# Side-chain swaps in a minibinder against FliL

The target is the flagellar protein FliL from Reinekea.

Target sequence: MLSRCFKNRFRFFALSCAVSMGFSFAVAADLPPGTAYVELQPAFTLNYGQTTKVRYLQAAVTLRVRDELAAVVVAVHLDAIRHEIIMLFARQSEETVRSSVGREDILEQALEAVQALMIKETGEILVDRVLFTSWVVQS

Starting binder sequence: QRASQRAQIQHIEDFLEELLEEARRRRRGGRSAREIERLRRELRRLVREGRPNYREFAEVYRRIKAL

Here is the predicted structure of the unmutated complex.
Amino acid sequence: MLSRCFKNRFRFFALSCAVSMGFSFAVAADLPPGTAYVELQPAFTLNYGQTTKVRYLQAAVTLRVRDELAAVVVAVHLDAIRHEIIMLFARQSEETVRSSVGREDILEQALEAVQALMIKETGEILVDRVLFTSWVVQS
Amino acid sequence: QRASQRAQIQHIEDFLEELLEEARRRRRGGRSAREIERLRRELRRLVREGRPNYREFAEVYRRIKAL
Repeated sequence: MLSRCFKNRFRFFALSCAVSMGFSFAVAADLPPGTAYVELQPAFTLNYGQTTKVRYLQAAVTLRVRDELAAVVVAVHLDAIRHEIIMLFARQSEETVRSSVGREDILEQALEAVQALMIKETGEILVDRVLFTSWVVQS
Repeated sequence: QRASQRAQIQHIEDFLEELLEEARRRRRGGRSAREIERLRRELRRLVREGRPNYREFAEVYRRIKAL
């Protein structure tokens, strides 16, 4: 998987870690508060089949945000975030949903969509990771 | 959009007020009490402005966490 977006985000986090290691004695009380997680409940269920077999995706999605205040702000927009993710999943083919490459592409698109929504609504990214904490494809 | 902004500010206010009240219950001295009062005034000012300015609310949050 080649992704400029993923590589750039990883570079920012990696640079922060490297700086922390180089400034171990200078790590100050101004360190960012710890990360928080926002689970999108309920899990997503999408049906791709209209045949005699049940074909669906069940996905649990969790957002990683930078702190508790960011989590509070993100929580105000959960309905809009959920809508964006439903529309993203609905655009996918069953083949894409079943493949590991497709799953990773969907994950990158989900992060981009959520971040764009947060910028539009709040002026800040707020969400630094999307996680598929469960991904069940039944066919 | 106005309803979404009011909801955001209301949730931020509720959260930060609870943190300030926790800090008040745990305060160890007069210096902390004065800082809590200043932060509460700043929070009220931001809420009165009525703009969902995450950055300014985040600064209040950081100062509360440093108490």

All structures and changes in binding described here are computed predictions, not laboratory measurements.

## S to A at position 4

S4, in the binder's first helix, only grazes the target's H77 and E121. Swapping it for alanine is predicted to be tolerated, with about the same ranking, and the starting design remains the baseline. A4 makes no consistent contact with FliL, which suggests that the serine hydroxyl contributes little.

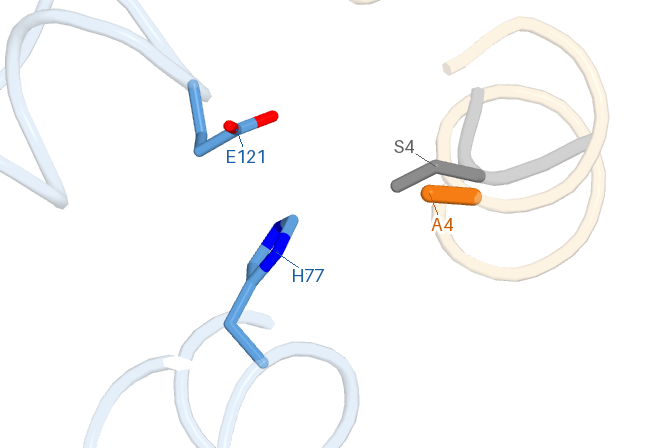
S to A at position 4, with the old side chain in gray, the new one in orange and the target's H77 and E121 in blue. Here and below, any dashes link polar atoms that lie close in one sampled model; the text follows the consensus of the predictions, so the two can differ.

## F to E at position 57

This swap puts a charged side chain in place of F57, a third-helix residue that brushes the target's L69. The mutant ranks far lower and is dropped. The model cannot place it reliably on FliL. So light a contact hardly explains the loss, but the ring may support the binder's own fold, a job that glutamate would do poorly.

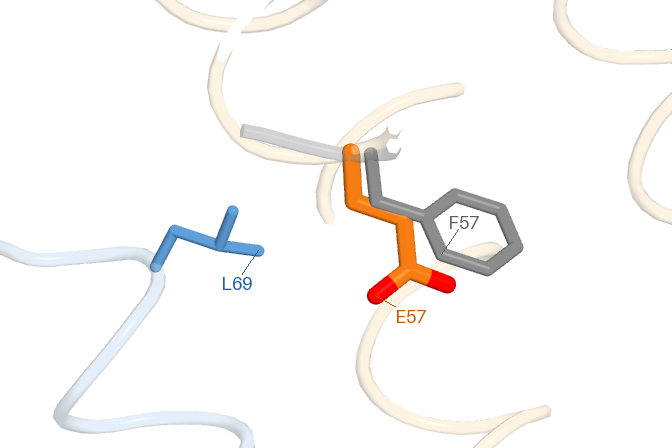
F to E at position 57, overlaid on the baseline pose, with the target's L69.

## A to E at position 58

A58, the next residue along the third helix, also lies lightly against the target's L69. Glutamate here is predicted to improve binding, and this mutant becomes the baseline.

E58 forms a salt bridge with the target's R66, although it also comes near the negatively charged D67. The binder settles into a different position, and its Y54 gives up a hydrogen bond to D67. The new charge pair probably outweighs these costs, though the repositioning may also play a part.

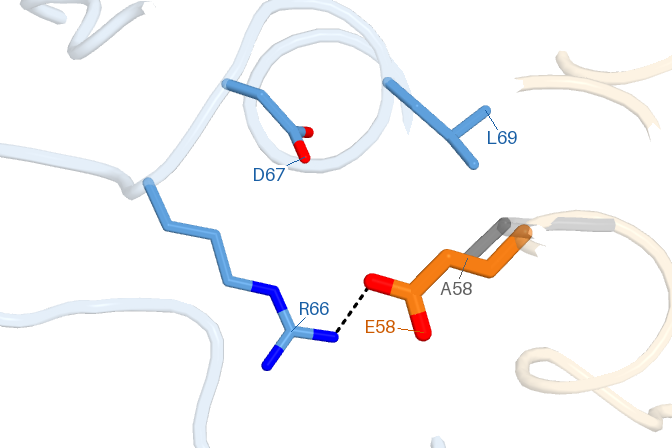
A to E at position 58, with the target's R66, D67 and L69.

## K to R at position 65

Near the end of the third helix, K65 has no lasting contact with the target. With arginine in its place the ranking is essentially unchanged, so the baseline keeps lysine. R65 does form a salt bridge with the target's E68. A charge pair at the edge of an interface may gain little, because water already satisfies both partners.

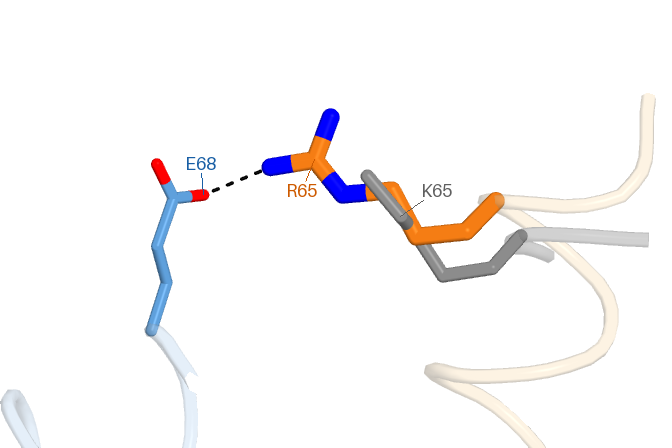
K to R at position 65, with the target's E68.

## R to N at position 55

R55, in the third helix, rests against the target's E124 and forms a salt bridge with it. The swap to asparagine is predicted to impair binding and is not kept. N55 still hydrogen-bonds to E124, but a short, neutral amide seems a poor substitute for arginine's reach and positive charge.

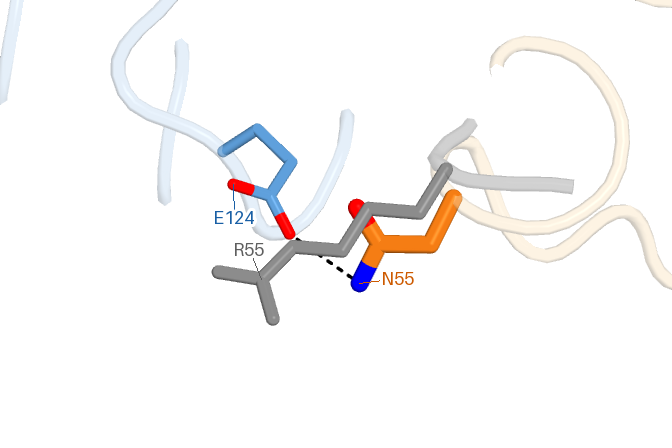
R to N at position 55, with the target's E124.

## H to F at position 11

In the first helix, H11 sits against the target's V76. Phenylalanine, a larger and more hydrophobic ring, is predicted to be severely damaging, and the baseline stays as it is. No dependable bound arrangement emerges for the mutant. Although valine is a natural partner for a nonpolar group, there may be too little room here for this one.

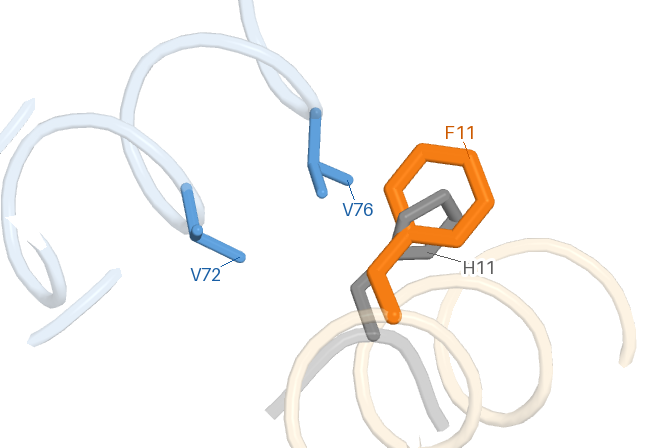
H to F at position 11, with the target's V72 and V76.

## E to I at position 58

The baseline's E58 pairs with the target's R66 while lying near D67. Replacing it with isoleucine drops the design far down the ranking, so glutamate stays. The model finds no convincing way to dock the mutant.

Isoleucine cannot form the salt bridge, but neither could the original alanine, which allowed a modelled complex. A bulky, branched, nonpolar side chain probably carries a further cost beside this charged target loop.

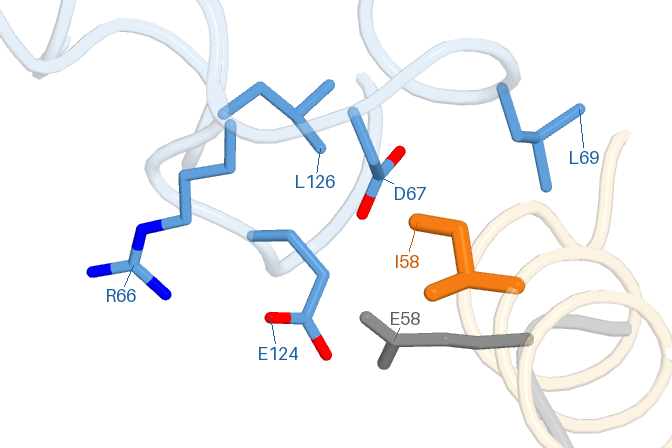
E to I at position 58, with the target's R66, D67, L69, E124 and L126.

## A to F at position 7

A7, one helical turn before position 11, makes only glancing contact with the target's V76. The phenylalanine mutant ranks lower and is set aside. F7 does press against V76, so the added contact does not account for the result. Perhaps a large ring here keeps the first helix from seating well.

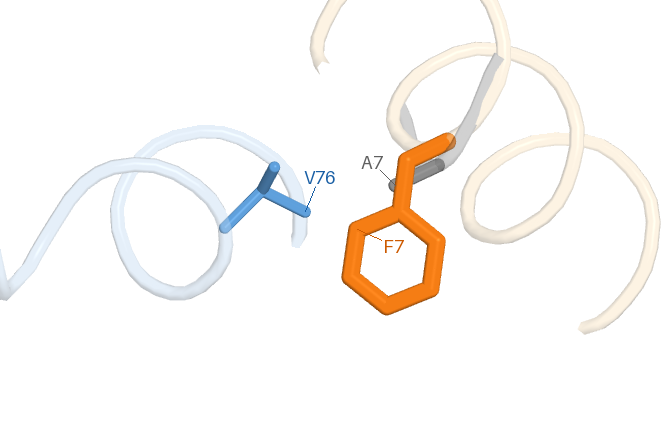
A to F at position 7, with the target's V76.

## Q to V at position 8

Q8, in the first helix, lies against the target's V73 and hydrogen-bonds to H77. Valine at this position is predicted to impair binding, and the baseline retains glutamine. The binder moves, leaving V8 against V76 and H77. Valine has no polar side-chain group, and its nonpolar contacts apparently cannot make up for the hydrogen bond.

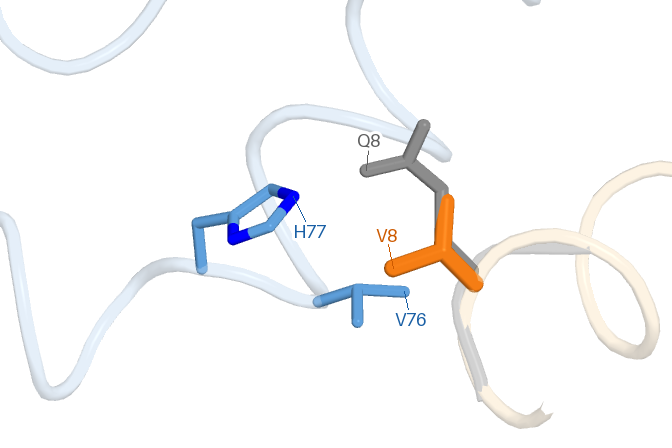
Q to V at position 8, with the baseline overlaid on the mutant's pose and the target's V76 and H77 drawn.

## Y to L at position 54

From the third helix, Y54 nestles among the target's L69, V73, E124 and L126. The leucine mutant ranks far below the baseline and is discarded. Its placement on FliL is too uncertain for contacts to be read. Leucine is hydrophobic too, so the site likely needs something more particular, such as tyrosine's broad, flat ring or its hydroxyl.

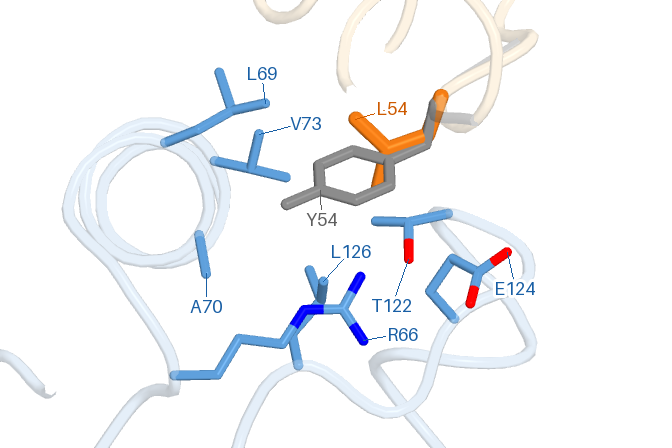
Y to L at position 54, overlaid on the baseline pose, with target residues including L69, V73, E124 and L126.

## S to Q at position 4

In the current baseline, S4 skims the target's V76, H77 and E121. Lengthening it to glutamine is predicted to be highly damaging, and serine stays. The model gives no trustworthy complex for this mutant, and serine's faint contacts do not explain why.

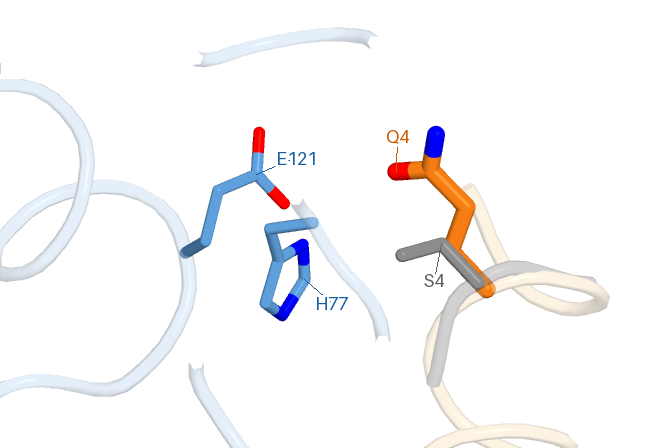
S to Q at position 4, overlaid on the baseline pose, with the target's H77 and E121.

## H to A at position 11

This swap removes the ring of H11, which leans on the target's V76. It is predicted to be advantageous, and the mutant becomes the baseline, carrying both E58 and A11.

A11 only brushes V72 and V76. Taken with the phenylalanine result, this suggests that the first helix fits best with little bulk facing these valines. Alanine's strong preference for helices may help as well.

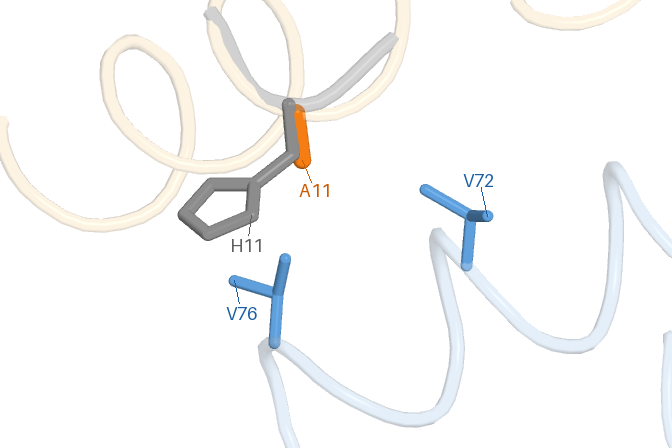
H to A at position 11, with the target's V72 and V76.

## F to Q at position 57

F57 still has just a slight contact with the target's L69. Glutamine, polar but uncharged, is predicted to impair binding sharply and is not adopted.

Q57 keeps that slight contact, but elsewhere the binder's Y54 loses a hydrogen bond to the backbone of the target's A70, and R55 no longer lies snugly against E124. Since both glutamate and glutamine fare badly, charge alone is unlikely to be the cause. The phenyl ring probably helps hold neighboring binder residues in position.

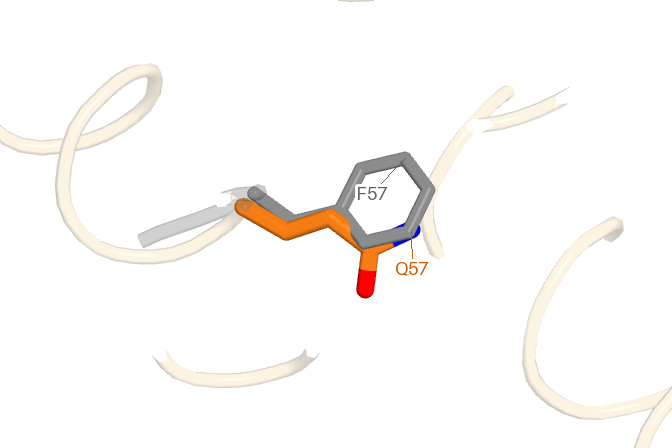
F to Q at position 57, with no target residue near enough to be drawn.

## K to R at position 65, with A11 present

In this baseline, K65 grazes the target's E68. Arginine is again predicted to be tolerated without a clear gain, so lysine remains. This time the binder repositions and R65 hydrogen-bonds to the backbone of the target's L31. Finding different partners in two models, with no benefit from either, suggests a peripheral position.

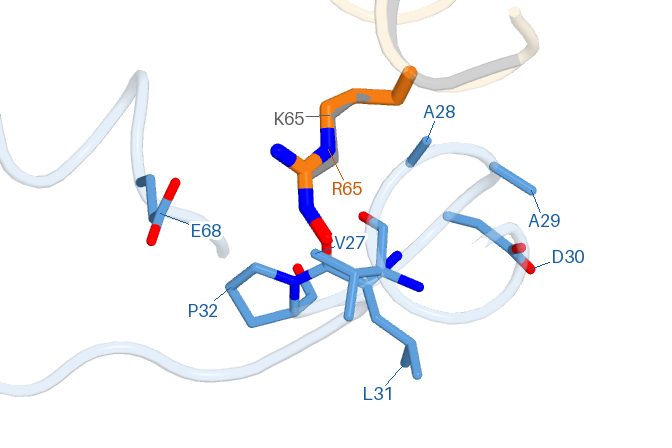
K to R at position 65, with the baseline overlaid on the mutant's pose and the target's V27 to P32 and E68 drawn.

## R to Y at position 55

Here tyrosine replaces R55, which lies along the target's E124 and pairs with its charge. The mutant ranks lower, leaving the baseline unchanged. Y55 makes only marginal contact with E124. Neither a small nor a large neutral residue matches arginine, which points to the salt bridge as the useful feature.

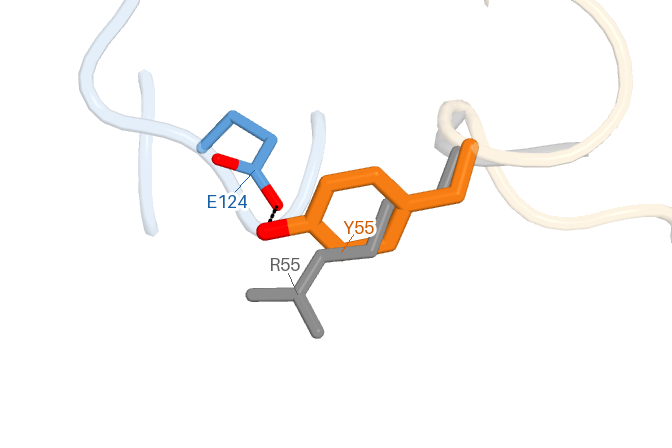
R to Y at position 55, with the target's E124.

## S to I at position 4

S4 remains in faint contact with the target's V76, H77 and E121. Swapping in isoleucine leaves the ranking about level, and the baseline keeps serine. I4 fits against V76 and H77 without a predicted benefit. Because both alanine and isoleucine are tolerated, size alone is unlikely to explain the glutamine result, which remains unresolved.

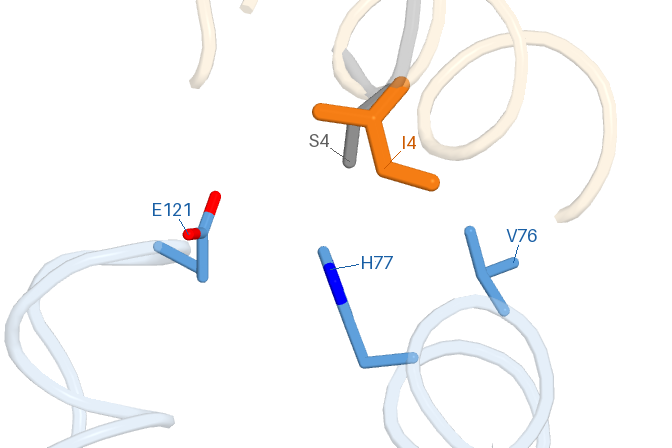
S to I at position 4, with the baseline overlaid on the mutant's pose and the target's V76, H77 and E121 drawn.

## Q to A at position 8

This swap shortens Q8, which contacts the target's V73 and hydrogen-bonds to H77. It is predicted to be very damaging and is not carried forward. A8 contacts V76 instead, and the binder's R55 loses its close fit against E124. Like valine, alanine cannot make the side-chain hydrogen bond, supporting the idea that glutamine anchors the first helix.

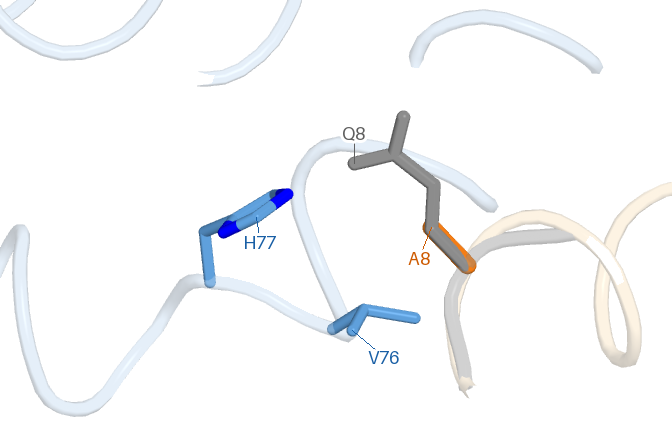
Q to A at position 8, with the baseline overlaid on the mutant's pose and the target's V76 and H77 drawn.

## The resulting design

The best design carries two swaps, A to E at position 58 and H to A at position 11. It ranks far higher than the starting binder, and its interface is modelled with confidence.

Final binder sequence: QRASQRAQIQAIEDFLEELLEEARRRRRGGRSAREIERLRRELRRLVREGRPNYREFEEVYRRIKAL

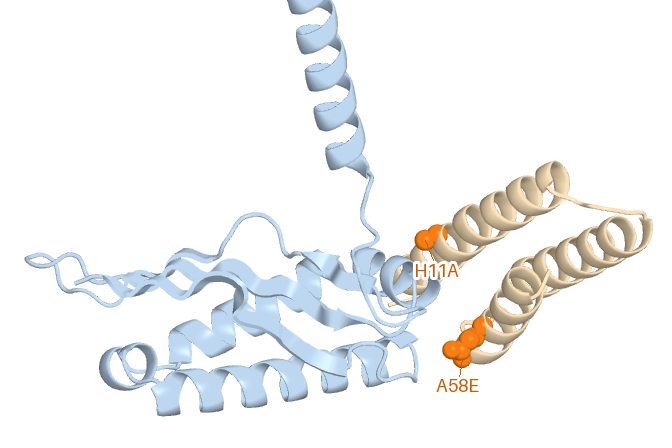
The whole final complex, with the target in pale blue, the binder in pale orange and the side chains that differ from the start as orange spheres.

## What FliL asks of a binder

The predictions favor nonpolar cover for the target's L69, V72 and V73. The binder's I12, F15, Y54 and Y61 supply it, though only Y54 is probed by a swap. Tyrosine is preferred over leucine there, and in the final model it also reaches E124 and L126 and hydrogen-bonds to the backbone of A70.

Around this patch, the predictions favor matched polar partners: glutamine at position 8 for the target's H77, arginine at 55 for E124, and glutamate at 58 for R66. The binder's Q1 also hydrogen-bonds to E121, but its contribution is untested. Alanine is favored at positions 7 and 11, facing V76, and phenylalanine at 57, probably as internal support.

The predictions argue against phenylalanine at 7 or 11, small nonpolar residues at 8, neutral residues at 55, polar residues at 57, isoleucine at 58 and glutamine at 4. Extra contacts from positions 4 and 65 bring no clear predicted gain.